Interviewer: What is the target, and where is the site?

Designer: The target is a dinitrogenase iron-molybdenum cofactor protein, possibly a single domain of it. The binder, a nanobody, is modelled against a patch of strands and neighbouring loops. All structures here are computed, and every verdict on binding comes from a predicted interface score, not a measurement.

Interviewer: The target sequence is: MIKMSTKKIAFPGTVEGLNGELVGHFGHTPTFLTIEYDENTKAVITVEVIQNSPHEQGGCMTPVMLLKNNGVSEVVVGGIGQRPLMGFIQVGIEPYRGIQGTIKQNFEAFKQNLLKKLSQATCQH

The starting nanobody, numbered sequentially rather than by an antibody scheme, is: EVQLVESGGGLVQAGESLRLSCAASGSLSGLVLIGWYRQPPGKQREGVAAISSRGILLYAESVKGRFAISKANAKNTVYLQMNSLRPEDTAVYYCKVDLIEDEYWGQGTQVTVSS

Predicted complex (target, then binder):
Amino acid sequence: MIKMSTKKIAFPGTVEGLNGELVGHFGHTPTFLTIEYDENTKAVITVEVIQNSPHEQGGCMTPVMLLKNNGVSEVVVGGIGQRPLMGFIQVGIEPYRGIQGTIKQNFEAFKQNLLKKLSQATCQH
Amino acid sequence: EVQLVESGGGLVQAGESLRLSCAASGSLSGLVLIGWYRQPPGKQREGVAAISSRGILLYAESVKGRFAISKANAKNTVYLQMNSLRPEDTAVYYCKVDLIEDEYWGQGTQVTVSS
């Protein structure tokens, strides 16, 4: 039986989408861009945009729960406070430190295992 | 292949409105975003407004409340309604389509806002 295994990785984003710079602060990003990809081949299946304060959530949901409810398993951030970081780990979302560059460049770096996992880092510059 | 044709640019006075159109032809399979960029004189190209494949509207902060992006489903055409125009909105406006693996640009249309 051939079983398709997919994962979804999220990036704080802007109107410029995949070619926009990774937004440096996780806190109040207005949107996330998500990439659903094949876990084995890393082929992209879908790319979608999520509003951080959409009408459907009523503006009360934390970004951590927003991403969890959207089936996200990984997130790439430029900077993140301890509380959201612990929140990601608690709900099973793996946080990664992004690099300076576009979302597309960060996804390529992620596919090459070039991004540092933040779940194992406690203090960094 | 995707082809994009912009229209609707021109010279207007500050406070006036313009409506840009972008007609897309070809396959939009794998669409991520369709929308508008602009290049002001002597500056880098910047994103203005976009619509996601699922209809989420995105705007640059500088145009929120003044510009509105929309899509005519039957025509595969994207519009940018630009209200309360300011001289700093002067730029070449480009339509752009982002697909998962590729991007396509229109040729651009000039918008000039005089005081």

What happens with K to H at position 96, in CDR3?

Designer: K96 only grazes target N19. The mutant ranks higher and becomes the baseline, the best design so far, on which further changes are made and judged. H96 touches N19 just as lightly, so the contacts don't explain the gain.

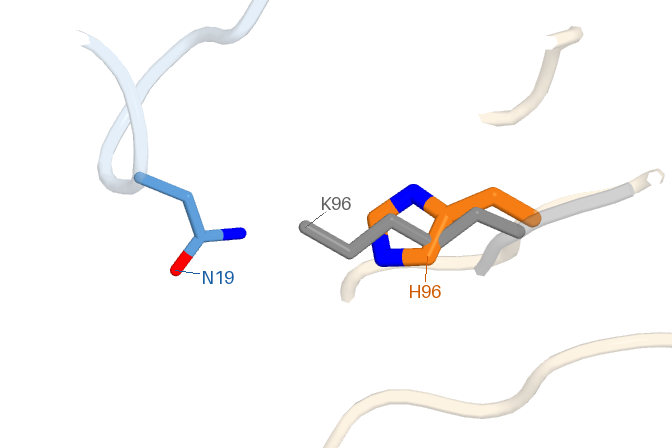
K to H at position 96 beside target N19, with the old side chain gray, the new one orange and target residues blue. In every panel, a dashed line is a polar contact in that particular model; the discussion ignores those that don't recur across predictions.

Interviewer: And I to M at position 100?

Designer: I100, in CDR3, rests against target V44 and T46. The predicted loss is large, and isoleucine stays. No reliable pose emerges; perhaps this patch suits a compact, branched side chain better than a long, flexible one.

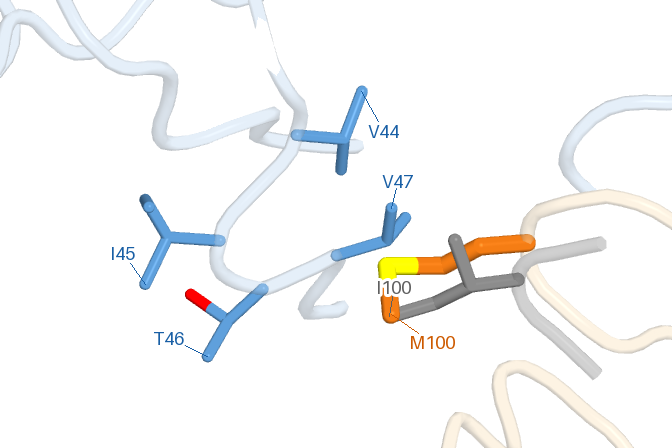
I to M at position 100, with target V44, I45, T46 and V47.

Interviewer: What about L to N at position 58, in CDR2?

Designer: L58 nestles among target V15, T31 and V49. This mutant ranks lower and is dropped. Asparagine keeps the V15 contact and hydrogen-bonds to T31 but loses V49. The polar bond probably cannot repay the lost hydrophobic packing.

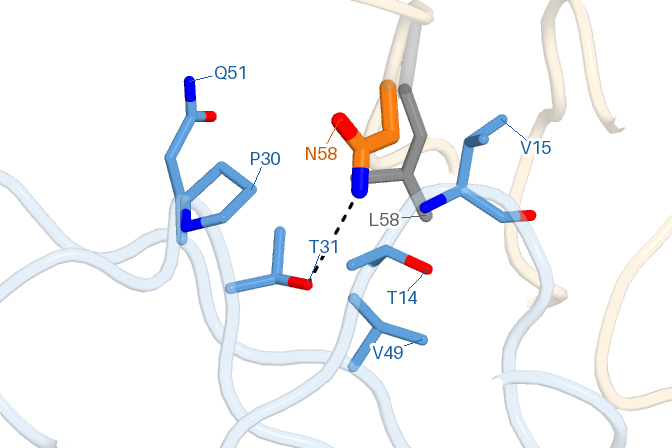
L to N at position 58, near target V15, T31 and V49.

Interviewer: Suppose L to R at position 58 comes with Y to D at position 59?

Designer: L58 fills that same patch, while its neighbour Y59 brushes target V15. The pair is far inferior by the score, so the baseline stands. The binder cannot be placed with confidence. Charges near a greasy surface may be costly, though neither change is tested alone.

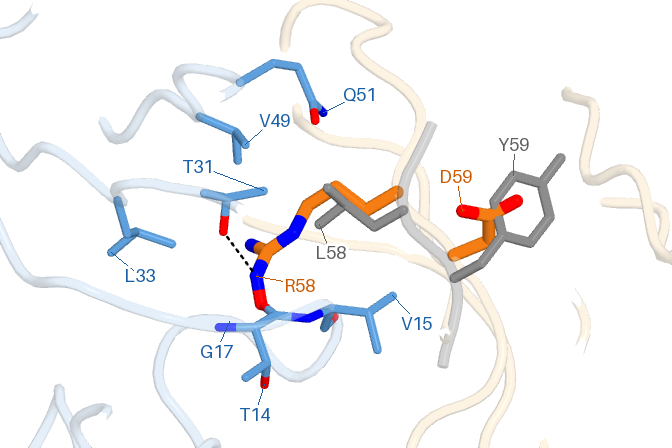
L to R at position 58 and Y to D at position 59, near target V15, T31 and V49.

Interviewer: How about S to L at position 52 with E to Q at position 103?

Designer: In CDR2, S52 sits against target V49; in CDR3, E103 hydrogen-bonds to target N19. The modelled interaction gets much weaker, and both changes are discarded. There is no dependable pose to inspect. Leucine might crowd V49, but this pair cannot separate the two effects.

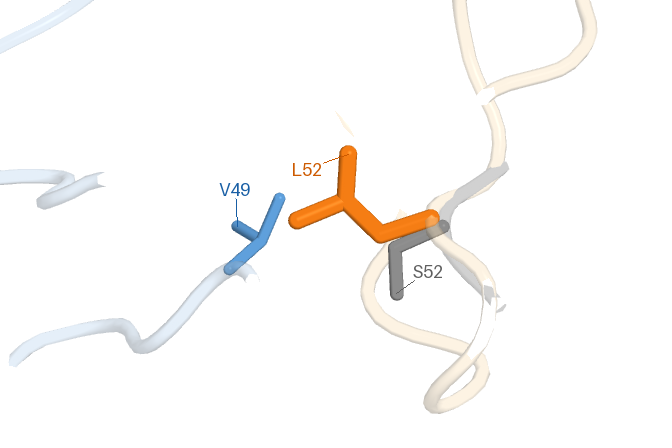
S to L at position 52 beside target V49, with the mutant laid onto the earlier design's pose.

Interviewer: And S to R at position 53 with L to N at position 57?

Designer: Both lie in CDR2, where S53 has no lasting target contact and L57 skims target Q51. The result is a predicted gain, and both join the baseline. R53 forms a salt bridge with target E48, while N57 still only skims Q51. Charge pairing could help, as could replacing a possibly exposed leucine, so the credit stays with the pair.

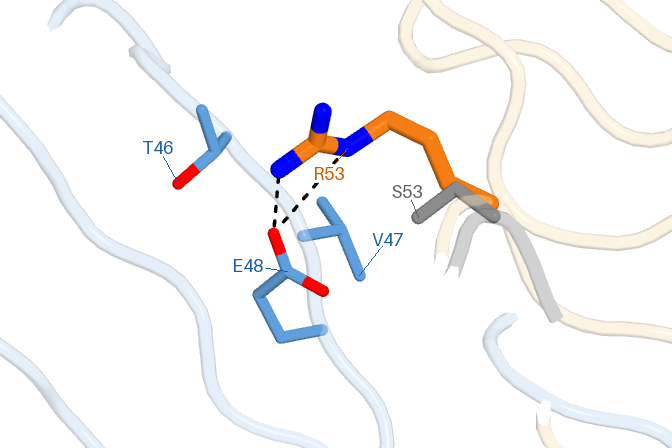
S to R at position 53, with target T46, V47 and E48.

Interviewer: What does D to K at position 98 do?

Designer: D98, in CDR3, hydrogen-bonds to target N19. The mutant ranks far lower and is set aside. The binder adopts a different pose, with K98 against target E108. Lysine reverses the charge and its side chain cannot accept a hydrogen bond, which plausibly undoes the hold on the N19 loop.

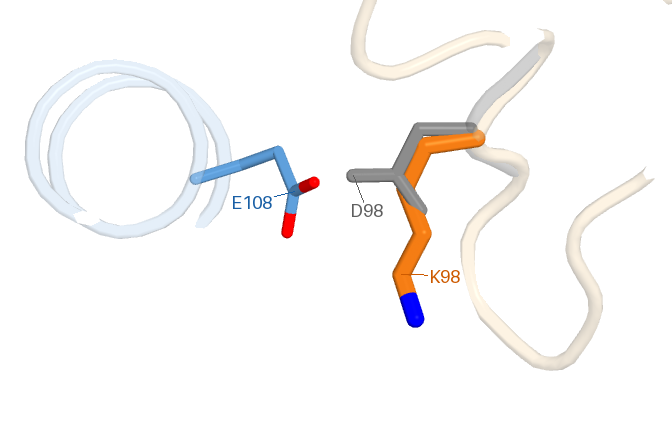
D to K at position 98 beside target E108, with the old binder laid onto the new pose.

Interviewer: And S to R at position 52?

Designer: That replaces the small serine lying against target V49. A large predicted loss follows, so serine remains. The model settles on no trustworthy arrangement, and I infer that there is too little room for a long, charged side chain.

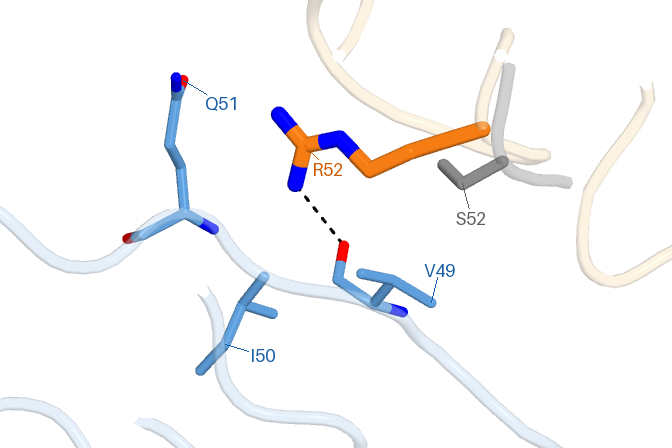
S to R at position 52, with target V49, I50 and Q51.

Interviewer: What about E to S at position 103?

Designer: E103 offers a hydrogen bond to target N19. The ranking is about the same, and the baseline keeps glutamate. Serine makes no steady contact with the target, which suggests that this bond is dispensable.

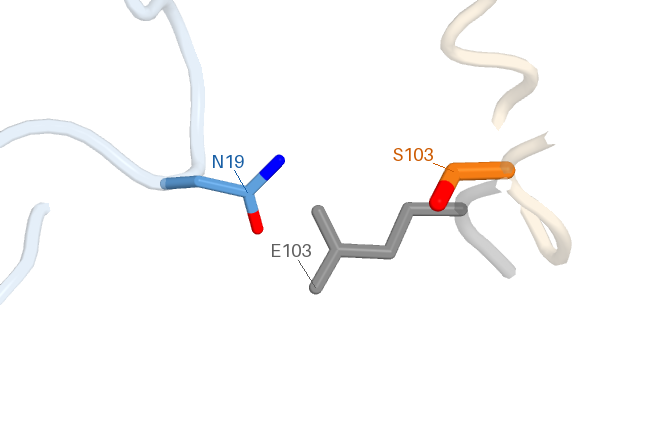
E to S at position 103, with target N19.

Interviewer: How does L to G at position 58 fare?

Designer: This is again the leucine touching target V15, T31 and V49. Without it the modelled interaction gets far weaker, and the change is rejected. Glycine scarcely reaches V15, although binder I100 gains contact with target V47. Removing the side chain probably leaves the hydrophobic patch unfilled and may loosen the backbone.

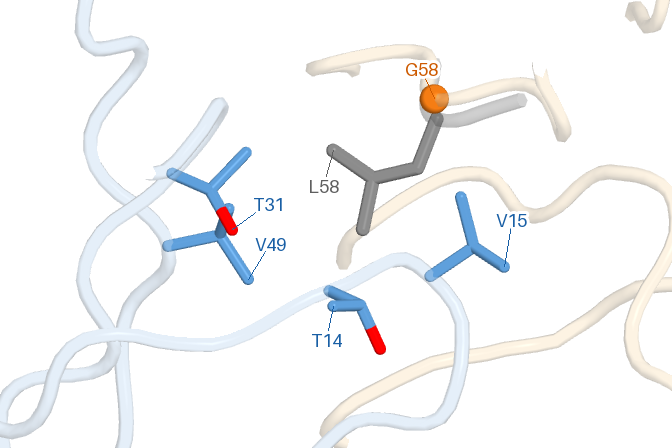
L to G at position 58, with target T14, V15, T31 and V49.

Interviewer: And S to T at position 52?

Designer: S52 leans on target V49. Threonine is inferior by the score and is not kept. It still meets V49, and new contacts appear, from binder L33 to target V49 and from binder I100 to target V47. The contacts alone don't explain the loss; the extra methyl group may strain a close fit.

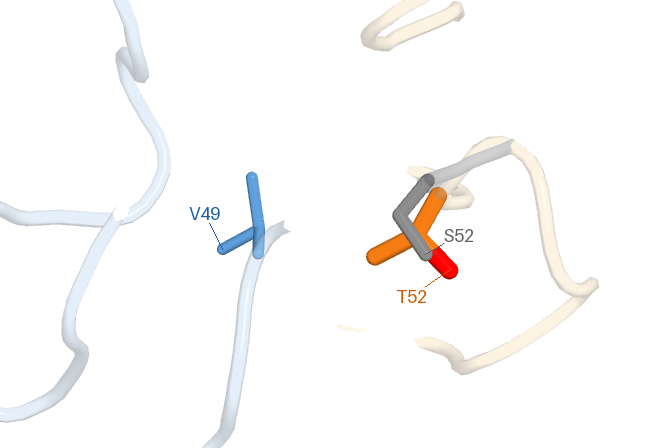
S to T at position 52, with target V49.

Interviewer: What comes of D to E at position 98?

Designer: D98 has its hydrogen bond to target N19. The modelled interaction gets stronger, making this mutant the baseline. E98 hydrogen-bonds to the backbone of target L18 and N19 and also lies against L18. It keeps the negative charge that lysine reverses, and its extra methylene likely lets the carboxylate reach the loop's backbone amides.

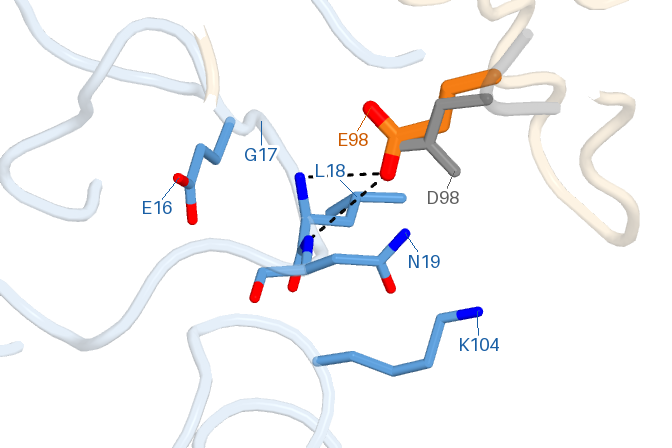
D to E at position 98, with target E16, G17, L18, N19 and K104.

Interviewer: Take L to I at position 33 together with S to V at position 52.

Designer: Binder L33, in CDR1, lightly touches target V15, E16, G17 and V49, and binder S52 also meets V49. This mutant ranks much lower, so neither change carries forward. Its pose is uncertain. Valine branches as threonine does, which fits the idea of crowding at position 52, but the isoleucine could contribute too.

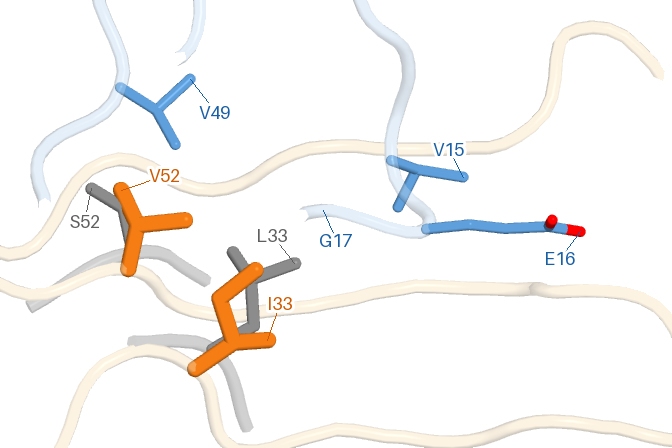
L to I at position 33 and S to V at position 52, with target V15, E16, G17 and V49.

Interviewer: And L to F at position 31 with I to V at position 56?

Designer: Binder L31, in CDR1, grazes target V47, while I56, in CDR2, covers target V49 and Q51. By the score this is roughly a tie, and the baseline holds. F31 has no stable contact, V56 keeps only V49, and binder E98 loses its bond to the target's N19 backbone. Those losses seem tolerable, unless the changes offset each other.

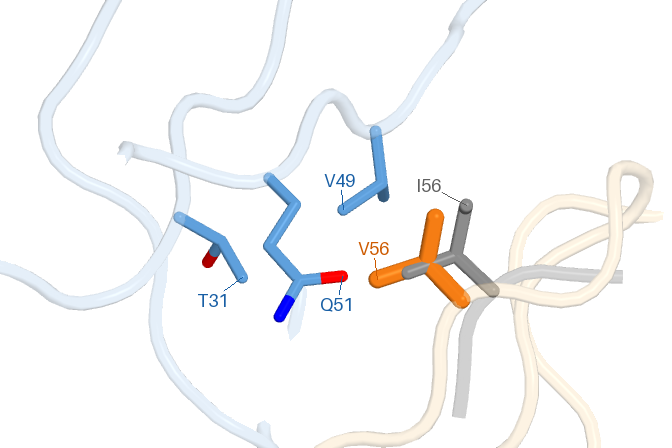
I to V at position 56, with target T31, V49 and Q51.

Interviewer: What about R to A at position 53?

Designer: R53 makes the salt bridge with target E48. The modelled interaction is essentially unchanged, and arginine stays. Alanine has no persistent contact, and binder E98 again loses its bond to the target's N19 backbone. The bridge therefore seems to add little, which cautions against crediting it for the earlier paired gain.

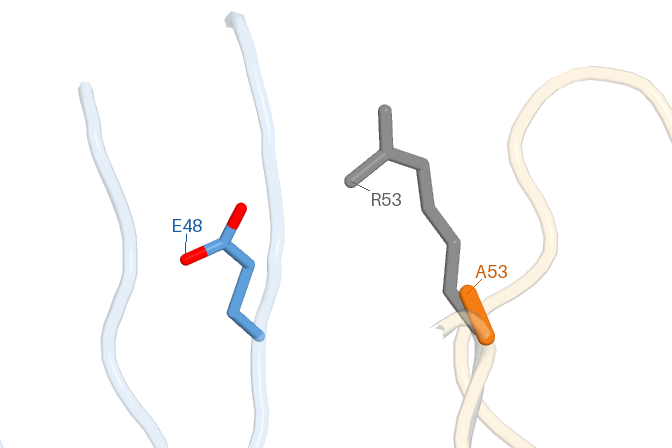
R to A at position 53, with target E48.

Interviewer: And N to D at position 57?

Designer: N57 makes only glancing contact with target Q51. The mutant ranks about level with the baseline, which is retained. Aspartate touches Q51 just as faintly, so this position is probably peripheral enough to tolerate the charge.

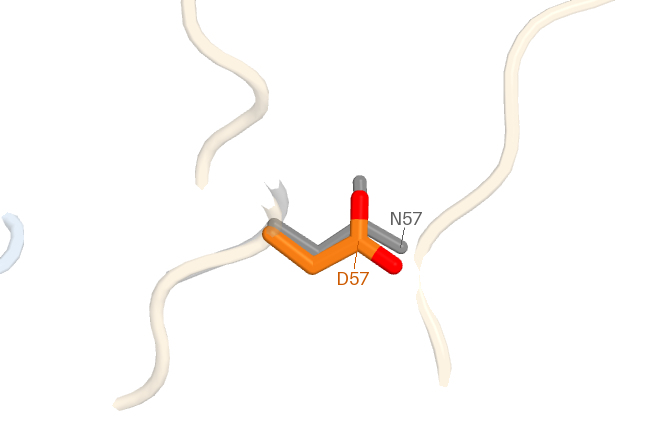
N to D at position 57, with no target residue close enough to be drawn.

Interviewer: Which design is best overall?

Designer: The one combining S to R at position 53, L to N at position 57, K to H at position 96 and D to E at position 98. It ranks far higher than the start, and its interface is predicted with confidence.

Its sequence is: EVQLVESGGGLVQAGESLRLSCAASGSLSGLVLIGWYRQPPGKQREGVAAISRRGINLYAESVKGRFAISKANAKNTVYLQMNSLRPEDTAVYYCHVELIEDEYWGQGTQVTVSS

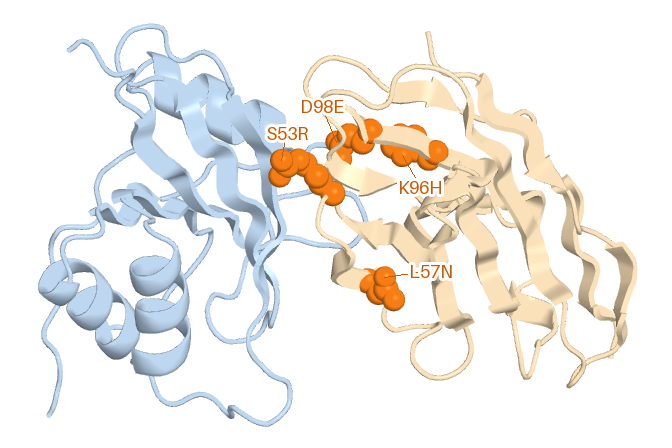
The final complex, with the target pale blue, the binder pale orange and side chains that differ from the start as orange spheres.

Interviewer: So what does this target want from a binder?

Designer: The predictions favor branched hydrophobic side chains over the strands and adjoining loops: binder L58 on target V15, T31 and V49, and binder I100 on target V44 and T46. They favor a small serine at binder position 52, against target V49, and an acid at position 98, preferably glutamate, reaching the backbone of target L18 and N19.

Binder V32 on target V47, binder R54 on target E48, and framework Y37 and G47 on target E16 also line the interface, but no mutant tests them. Binder positions 31, 53, 56, 57 and 103 appear more forgiving, even where a salt bridge or hydrogen bond disappears.

The predictions argue against enlarging position 52, putting a polar residue or glycine at 58, using methionine at 100, or reversing the charge at 98.